# Pairing a minibinder with an exposed strand on a Rosaceae kinase

An exposed β-strand offers a binder backbone hydrogen bonds, but those bonds say little about which side chains belong around them. At this site, on a putative non-specific serine/threonine protein kinase from Rosaceae, the strand carries methionine, leucine and isoleucine and lies near loops rich in charge. A binder has to cover the nonpolar surface while accommodating arginine, lysine and glutamate close by.

The target sequence, possibly a single domain, was: MVYDHCIAHLSASLSPPLHFLDSITPNQTIKDGDVLVSSRKLFVLRFFSPGNSGKSYVGVWYNKVPERTSVWVANRDNHVNDSFGLLVIDADGGLVIYGKDRKLPLWSANVTLSSPKNSVAKLLDTGNFVLFENGRSLWEGFDYPSNTMLPLMKIGLNR

The 65-residue starting binder was: NKLKEDKEKLEKESEELQKDKSLSDKDILKFLKEFVKKNNLGVKSMYLIEDEEENEFLIIFFPSQ

Predicted structure:
């Protein structure tokens, strides 16, 4: 049931204290204050509230720069009204954001998982947030660009 | 469009600056910031960063379109 998915504990919180996860599995959730960090520590994903508005969103930023504008925003059209939002993998929506009551999704990737236990949502070093099932990409955040997303360019230095 | 043109100008200037082996990565950042100002390019911010594998690169943000 949906309630069982909402009760799932963050087993990743028992990992080594200096190691940040780049992904969640169905037994893991992201709440306010939690952070995913891409493998090379280039990007972070977390809940944020712009300008003390009381409105909360899941977004992606570059990890090591003071740029506060998100690279991508999941629930741009349907904010969470408080700091009790939950991002979780769900069989019926793929990736889902719930509000405080945990009942009605505020945002969904709108994909149905055939094998939820074999799914993972991963923040890539490109800044893309991708839902995999059985090792295959089912949904990608960059297929749904946010109108708050700033264009960017990356130039490697040959040093 | 202007975004595409500005990106192309930045890429080209970066390539020219990188040919000068006497310039540090911080020097390249400084000169590119001066290039943006001199040529009135539409750049919001520019940063030098290092990834976990110690590769260095510039991240350039542009204003929303």
């Amino acid at each position: 049931m949906v309630y069982d998915h909402c009760i799932a504990h963050l087993s990743a919180s028992l990992s080594p204290p200096l190691h940040f996860l780049d992904s969640i599995t169905p037994n893991q959730t992201i709440k306010d204050g939690d952070v995913l960090v891409s493998s090379r520590k280039l990007f972070v994903l977390r809940f944020f509230s712009p300008g003390n508005s009381g409105k909360s969103y899941v977004g992606v930023w570059y990890n090591k720069v003071p740029e506060r504008t998100s690279v991508w925003v999941a629930n741009r059209d349907n904010h969470v009204n408080d700091s009790f939002g939950l991002l979780v993998i769900d069989a019926d929506g793929g990736l889902v954001i719930y509000g405080k009551d945990r009942k009605l999704p505020l945002w969904s990737a709108n994909v149905t998982l055939s094998s939820p236990k074999n799914s993972v949502a991963k923040l890539l070093d490109t800044g893309n947030f991708v839902l995999f099932e059985n090792g295959r990409s089912l949904w990608e955040g960059f297929d749904y660009p946010s109108n708050t997303m700033l264009p960017l360019m990356k130039i490697g230095l040959n040093r | 469009n202007k975004l595409k043109e500005d990106k192309e100008k930045l890429e080209k200037e970066s390539e020219e600056l990188q040919k000068d082996k006497s310039l540090s990565d911080k020097d390249i950042l400084k000169f590119l910031k001066e290039f943006v100002k001199k040529n009135n390019l539409g750049v919001k911010s520019m940063y030098l960063i290092e990834d976990e594998e110690e590769n260095e690169f510039l991240i350039i943000f542009f204003p929303s379109q």

The binder had two helices and two strands. Its second strand paired with the target segment from Pro151 to Leu157, and its first helix lay over target Met153 and Ile155. Its first strand met target residues between Tyr62 and Glu67, and an acidic loop between the strands faced target Arg40 and Lys41.

Every structure and outcome here was computed, and none was measured at the bench. Each mutant was made from the running best and compared with it.

## Leu10Ile, Ser24Lys and Leu58Gln

Together, Leu10Ile, Ser24Lys and Leu58Gln left predicted affinity about the same. In the first helix, position 10 traded target Met153 for Ile155, while loop residue Lys24 made no lasting contact. On the second strand, Leu58 had paired with target Ile155 and rested against Leu157, but glutamine only grazed the strand. New packing elsewhere, including binder Ile28 against target Arg159, may have compensated. The starting design remained the running best.

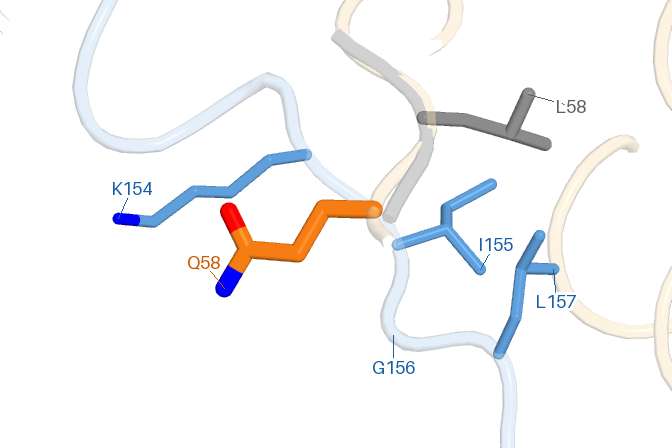
Leu58Gln beside target Lys154 to Leu157, with the old side chain gray, the new one orange and the target's residues blue. Dashes in these pictures mark polar contacts in a single prediction; the discussion ignores those that don't recur across predictions.

## Asp25Ala

Asp25Ala, in the second helix, made no appreciable difference to predicted affinity and was not kept. Aspartate had touched target Leu157 and formed a salt bridge with Arg159, whereas alanine hardly reached either. Binder Ile28 picked up contact with Leu157, and the salt bridge appeared dispensable.

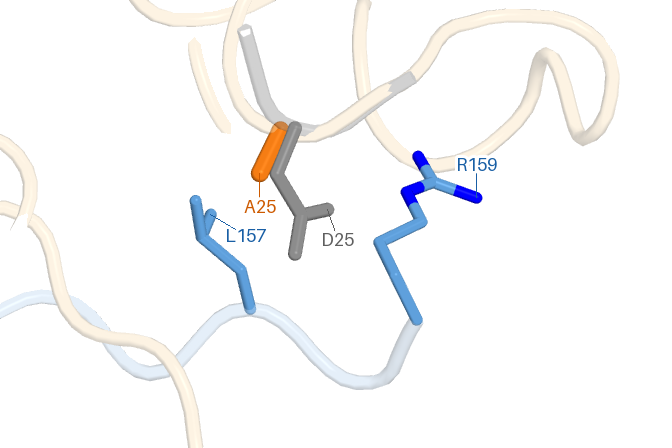
Asp25Ala near target Leu157 and Arg159.

## Glu53Leu

With Glu53Leu, predicted affinity held roughly steady, so glutamate stayed. This loop residue lost its salt bridge to target Arg40, as did binder Asp51. Exposed ion pairs often contribute little because water solvates the separated charges well, which may explain the tolerance.

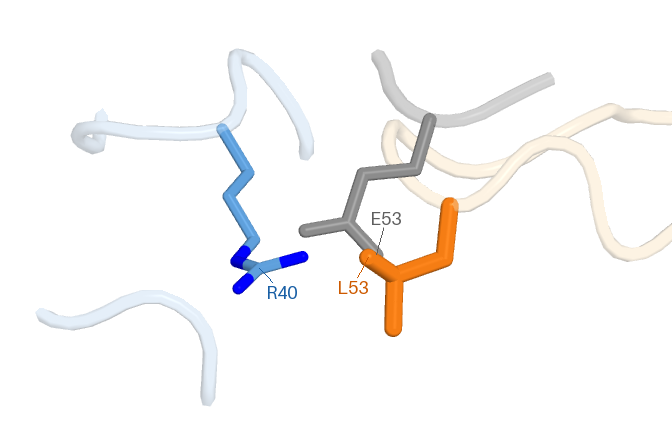
Glu53Leu near target Arg40.

## Lys21Glu and Phe62Lys

Lys21Glu with Phe62Lys raised predicted affinity, giving a new running best. Loop position 21 only brushed target Arg159 with either charge. Phe62, just beyond the second strand, had paired with target Pro151 and covered Pro151 to Met153, and lysine gave up nearly all of this.

Meanwhile, binder Tyr47 gained a hydrogen bond to target Glu67, and Asn55 paired with the target Leu157 backbone, previously the partner of binder Glu56. The strand seemed to have slipped by one residue, which would turn different side chains toward each patch of the target. Neither mutation was tested alone.

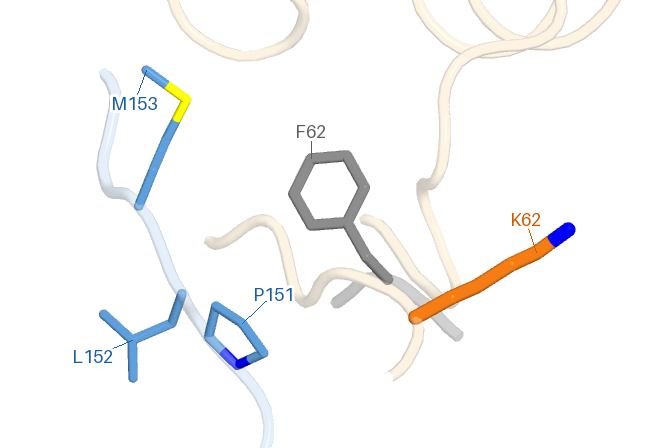
Phe62Lys beside target Pro151, Leu152 and Met153.

## Lys7Leu, Tyr47Phe and Ile49Leu

Combining Lys7Leu, Tyr47Phe and Ile49Leu lowered predicted affinity sharply, and no reliable complex emerged. Helical Lys7 had lain against target Met153. On the first strand, Ile49 had touched target Val65, and Tyr47 had covered Val65 to Glu67. Phenylalanine lacks the hydroxyl available for bonding to Glu67, and leucine favors strands less than isoleucine, but the cause could not be isolated. The mutant was dropped.

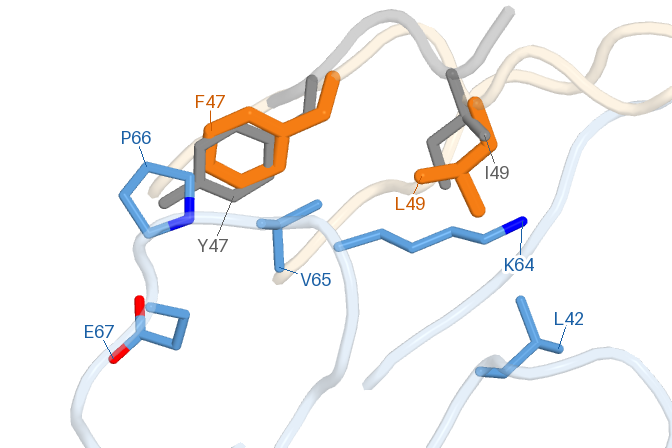
Tyr47Phe and Ile49Leu near target Leu42 and Lys64 to Glu67.

## Leu58Phe

Leu58Phe was expected to reduce affinity greatly and was rejected. In the running best, this second-strand leucine sat among target Val65, Leu152 and Lys154. The mutant could not be placed with confidence, perhaps because a rigid ring was too bulky for that space. Glutamine had been tolerated here, but before the apparent strand shift, when the position had different neighbors.

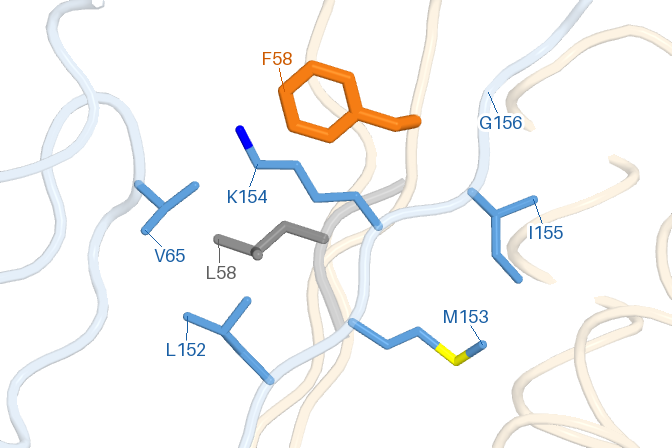
Leu58Phe, laid onto the earlier design's pose, near target Val65 and Leu152 to Gly156.

## Pro63Lys

Predicted affinity rose with Pro63Lys, which joined the running best. Proline, in the binder's tail, had rested on target Leu150. Lysine instead hydrogen-bonded to the backbone of target Asn147, something proline cannot do as a donor. Binder Leu58 also moved from target Leu152 to Tyr62, so the benefit may have included repacking.

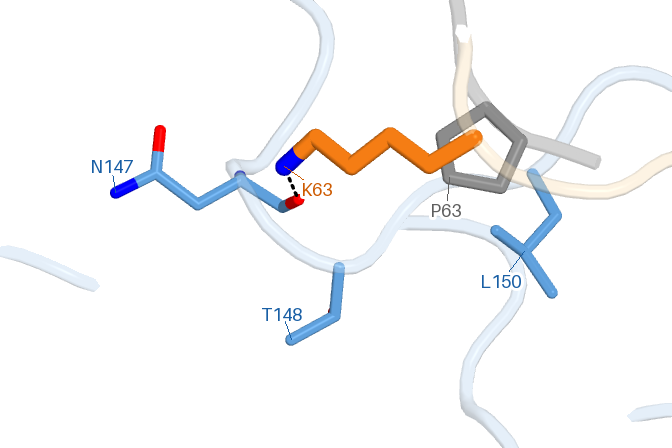
Pro63Lys near target Asn147, Thr148 and Leu150.

## Lys7Met, Phe31Lys and Glu56Leu

For Lys7Met, Phe31Lys and Glu56Leu together, predicted affinity fell steeply, leaving no trustworthy pose and no change to the running best. Lys7 had touched target Met153, and second-strand Glu56 had formed a salt bridge with target Arg40. Phe31, in the second helix, had no persistent target contact, but replacing an aromatic ring with a charge could have disturbed the binder's own core.

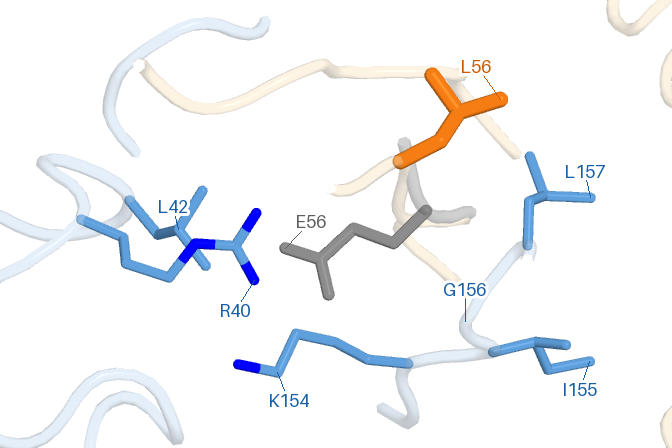
Glu56Leu, laid onto the earlier design's pose, near target Arg40, Leu42 and Lys154 to Leu157.

## Lys7Met, Glu16Lys and Asp25Asn

The set Lys7Met, Glu16Lys and Asp25Asn was expected to reduce affinity and was not adopted. Met7 still lay on target Met153, while position 16, in the same helix, stayed clear of the target. Asn25 replaced the salt bridge to target Arg159 with a hydrogen bond. Farther away, binder Asp51 switched from target Arg40 to Lys64, and Glu54 lost its bond to the target Leu157 backbone. These contacts did not clearly explain the decline.

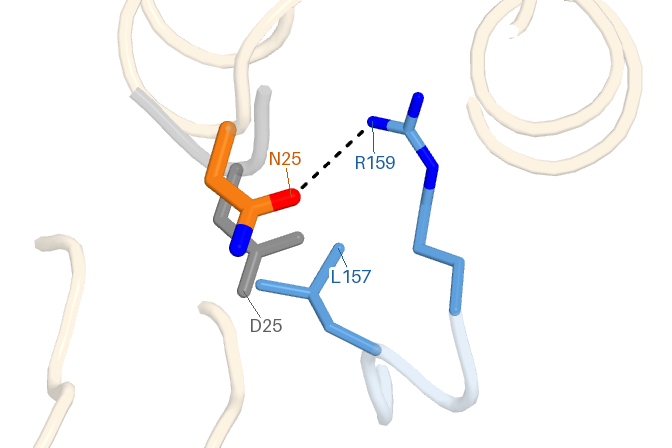
Asp25Asn beside target Leu157 and Arg159.

## Leu3Glu, Lys7Arg and Asp25Glu

Leu3Glu, Lys7Arg and Asp25Glu brought a large fall in predicted affinity, with no dependable binding mode, and were discarded. First-helix residues Leu3 and Lys7 had covered target Pro151 and Met153, and Asp25 had engaged Leu157 and Arg159. Putting a carboxylate against nonpolar Pro151 was one plausible cost, although the other mutations may have contributed.

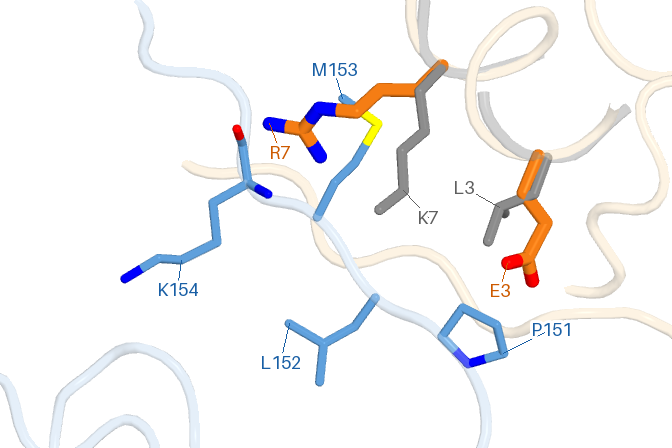
Lys7Arg and Leu3Glu, laid onto the earlier design's pose, near target Pro151 to Lys154.

## Asp25Ala, Glu56Arg and Lys63Gly

When Asp25Ala, Glu56Arg and Lys63Gly were combined, predicted affinity fell a long way, and the running best stood. Arg56 touched target Leu42 and bonded to the Arg40 backbone, but it placed a positive charge beside Arg40 where a salt bridge had been. Gly63 lost the bond to target Asn147, and Ala25 lost the salt bridge to Arg159. Since Ala25 had been harmless in the starting design, the other two mutations were likelier causes.

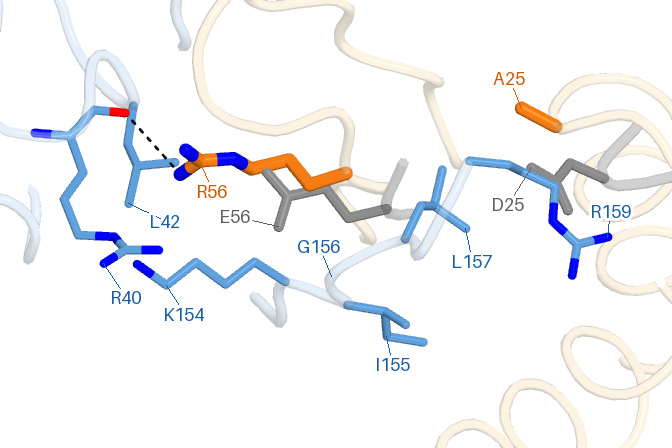
Glu56Arg and Asp25Ala near target Arg40, Leu42, Lys154 to Leu157 and Arg159.

## Lys7Met, Glu16Lys and Glu56Leu

Lys7Met, Glu16Lys and Glu56Leu were expected to enhance affinity, and all three were carried forward. Met7 kept the contact with target Met153 without lysine's charge, and Lys16 remained away from the interface. Leu56 gave up the Arg40 salt bridge and sat loosely near target Leu42 and Ile155 to Leu157, a largely nonpolar setting that may suit leucine better than glutamate.

This mutant differed from the earlier Phe31Lys combination only at positions 16 and 31, which pointed toward the loss of Phe31 as the problem there.

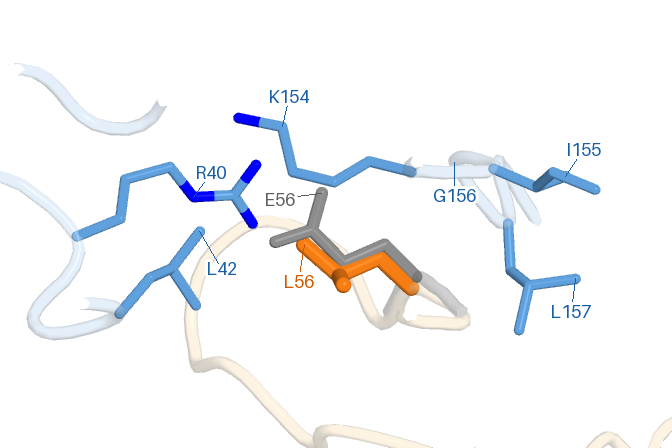
Glu56Leu near target Arg40, Leu42 and Lys154 to Leu157.

## Ile49Val and Glu54Ile

Predicted affinity fell heavily with Ile49Val and Glu54Ile, so neither was retained. The shorter Val49 kept target Lys64 but lost Leu42 and Val65. Loop residue Glu54 had lain along target Gly156 to Asn158 and hydrogen-bonded to Arg40 and the Leu157 backbone, whereas isoleucine touched only Asn158. Binder Lys63 also lost its bond to target Asn147. Both reduced packing and lost polar contacts probably mattered.

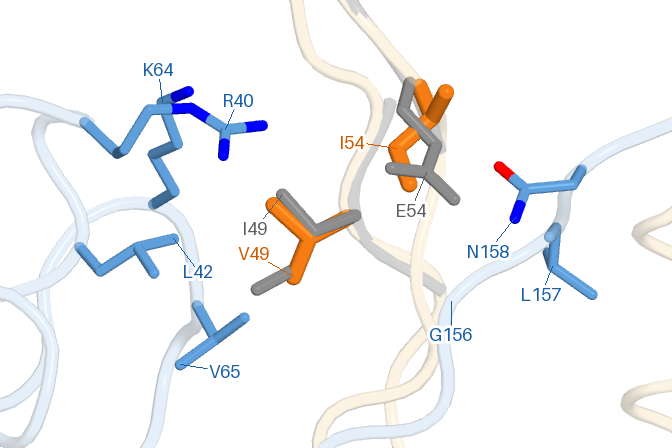
Glu54Ile and Ile49Val near target Arg40, Leu42, Lys64, Val65 and Gly156 to Asn158.

## Leu3Met, Glu11Ala and Glu54Ala

The combination of Leu3Met, Glu11Ala and Glu54Ala was expected to reduce affinity severely and was set aside. Its placement was too uncertain for new contacts to be read. In the first helix, Leu3 had touched target Pro151 and Glu11 had touched Met153. Alanine would have shortened the reach of both position 11 and position 54, again casting suspicion on the loss of Glu54 without isolating it.

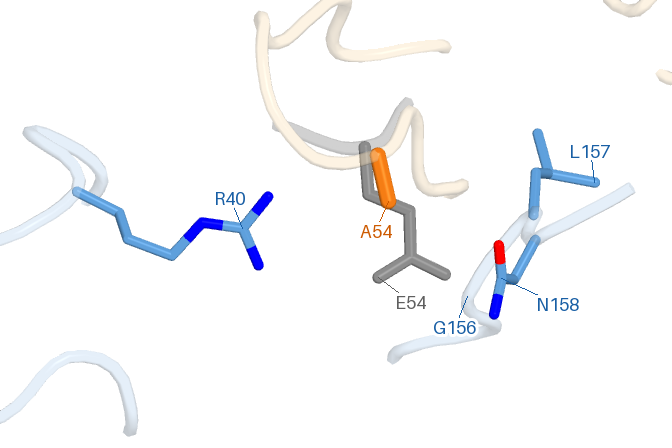
Glu54Ala near target Arg40 and Gly156 to Asn158.

## Asp25Asn

On its own, Asp25Asn raised predicted affinity and entered the running best. Asparagine kept the contact with target Leu157 and exchanged the Arg159 salt bridge for a hydrogen bond. The acidic loop also rearranged, with binder Asp51 leaving target Arg40 for Lys64.

The same mutation had appeared in an unfavorable mutant that differed from this one only in having Glu56. That comparison supported Leu56 in this background and showed why a mutation should not be judged solely from a combination.

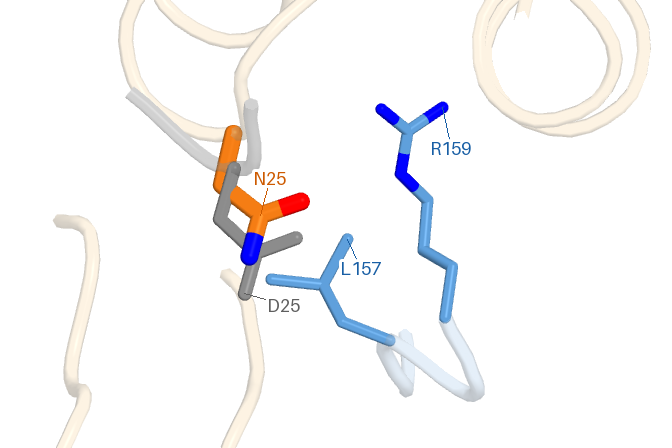
Asp25Asn beside target Leu157 and Arg159.

## Glu21Asp, Ile28Ala and Glu54Asp

Glu21Asp, Ile28Ala and Glu54Asp together cut predicted affinity drastically, gave no credible complex and were not kept. Each shortened a side chain. Glu21 had barely reached target Arg159, but second-helix Ile28 had packed against it. Glu54 now touched target Leu42 and formed a salt bridge with Arg40. Aspartate preserved the charge but may have lacked the reach, and Ala28 could also have weakened the binder's fold.

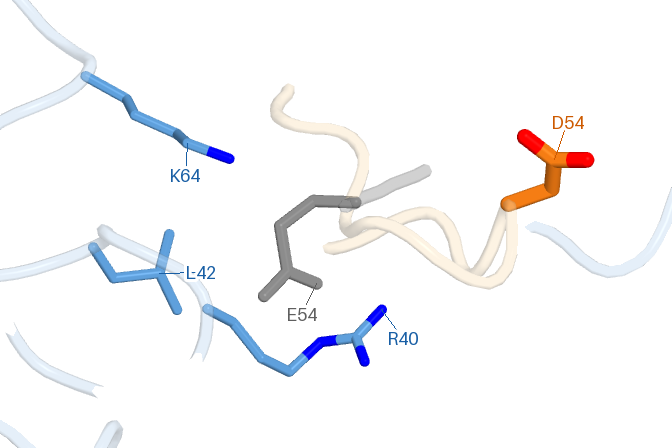
Glu54Asp, laid onto the earlier design's pose, near target Arg40, Leu42 and Lys64.

## Tyr47Leu

Tyr47Leu caused a steep fall in predicted affinity, with no convincing pose, so tyrosine stayed. Its ring had spread across target Val65, Pro66 and Glu67, and it had hydrogen-bonded to Glu67. Leucine offered neither a flat face nor a hydroxyl, suggesting that hydrophobicity alone was insufficient.

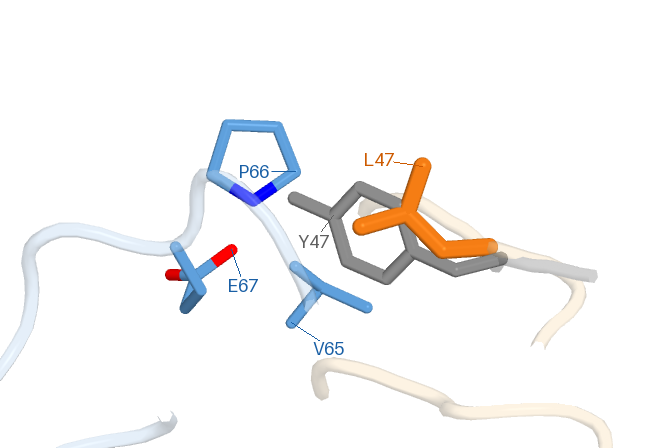
Tyr47Leu, laid onto the earlier design's pose, near target Val65, Pro66 and Glu67.

## Tyr47Lys

Tyr47Lys was expected to reduce affinity markedly and was rejected. Although lysine could in principle pair with target Glu67, it merely grazed Lys64. Its neighbors suffered too, as binder Ser45 lost target Glu67 and Ile49 lost Val65. Tyrosine appeared to hold this stretch of the first strand in place.

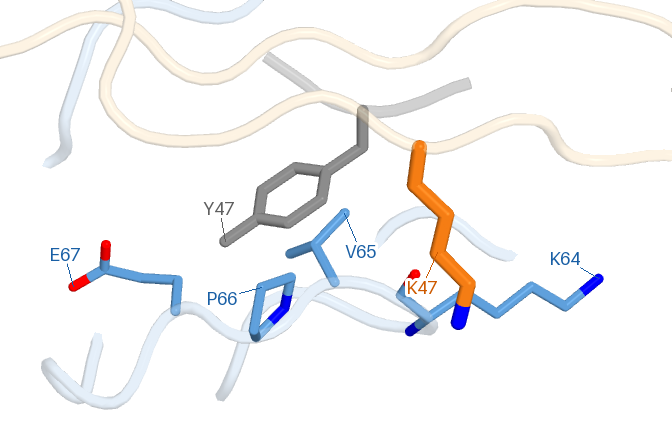
Tyr47Lys near target Lys64 to Glu67.

## Lys63Asn

Predicted affinity was essentially unchanged by Lys63Asn, and lysine was retained. Asparagine still touched target Leu150 but lost the bond to the Asn147 backbone. That bond was therefore probably not essential, and the earlier benefit at this position may have come partly from removing proline.

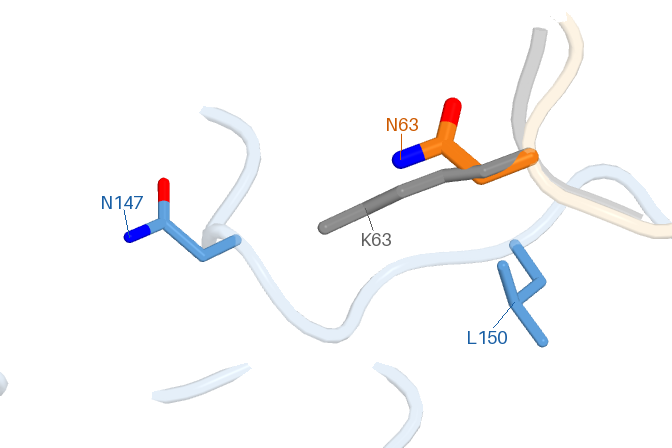
Lys63Asn near target Asn147 and Leu150.

## The final design

The best design overall carried Lys7Met, Glu16Lys, Lys21Glu, Asp25Asn, Glu56Leu, Phe62Lys and Pro63Lys. Its interface was modelled with confidence, and its predicted affinity was far above that of the starting binder.

Its sequence was: NKLKEDMEKLEKESEKLQKDESLSNKDILKFLKEFVKKNNLGVKSMYLIEDEEENLFLIIFKKSQ

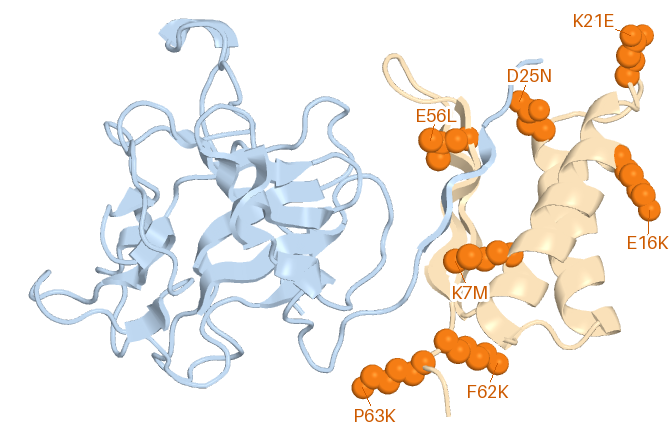
The final complex, with the target pale blue, the binder pale orange and side chains that differ from the start as orange spheres.

## What this target wants from a binder

The predictions favored a paired strand, with binder Asn55, Phe57, Ile59 and Phe61 bonded to the backbones of target Leu157, Ile155, Met153 and Pro151. Between them, leucine suited binder positions 56 and 58. From the first helix, Leu3 and Met7 covered target Pro151 and Met153.

The clearest side-chain preference was for binder Tyr47, whose ring and hydroxyl matched target Val65 to Glu67. Neutral Asn25 was favored beside target Arg159, and lysine or asparagine served at binder position 63. Combined mutations gave weaker support for keeping Ile49 against target Val65, Glu54 within reach of target Arg40, and hydrophobic Ile28 and Phe31 in the second helix.

The predictions argued against replacing Tyr47 or enlarging Leu58 to phenylalanine and, less certainly, against an acid at position 3, arginine at 56 or glycine at 63. Several salt bridges could be given up without predicted cost, so the models favored close packing and strand pairing over simply matching every charge.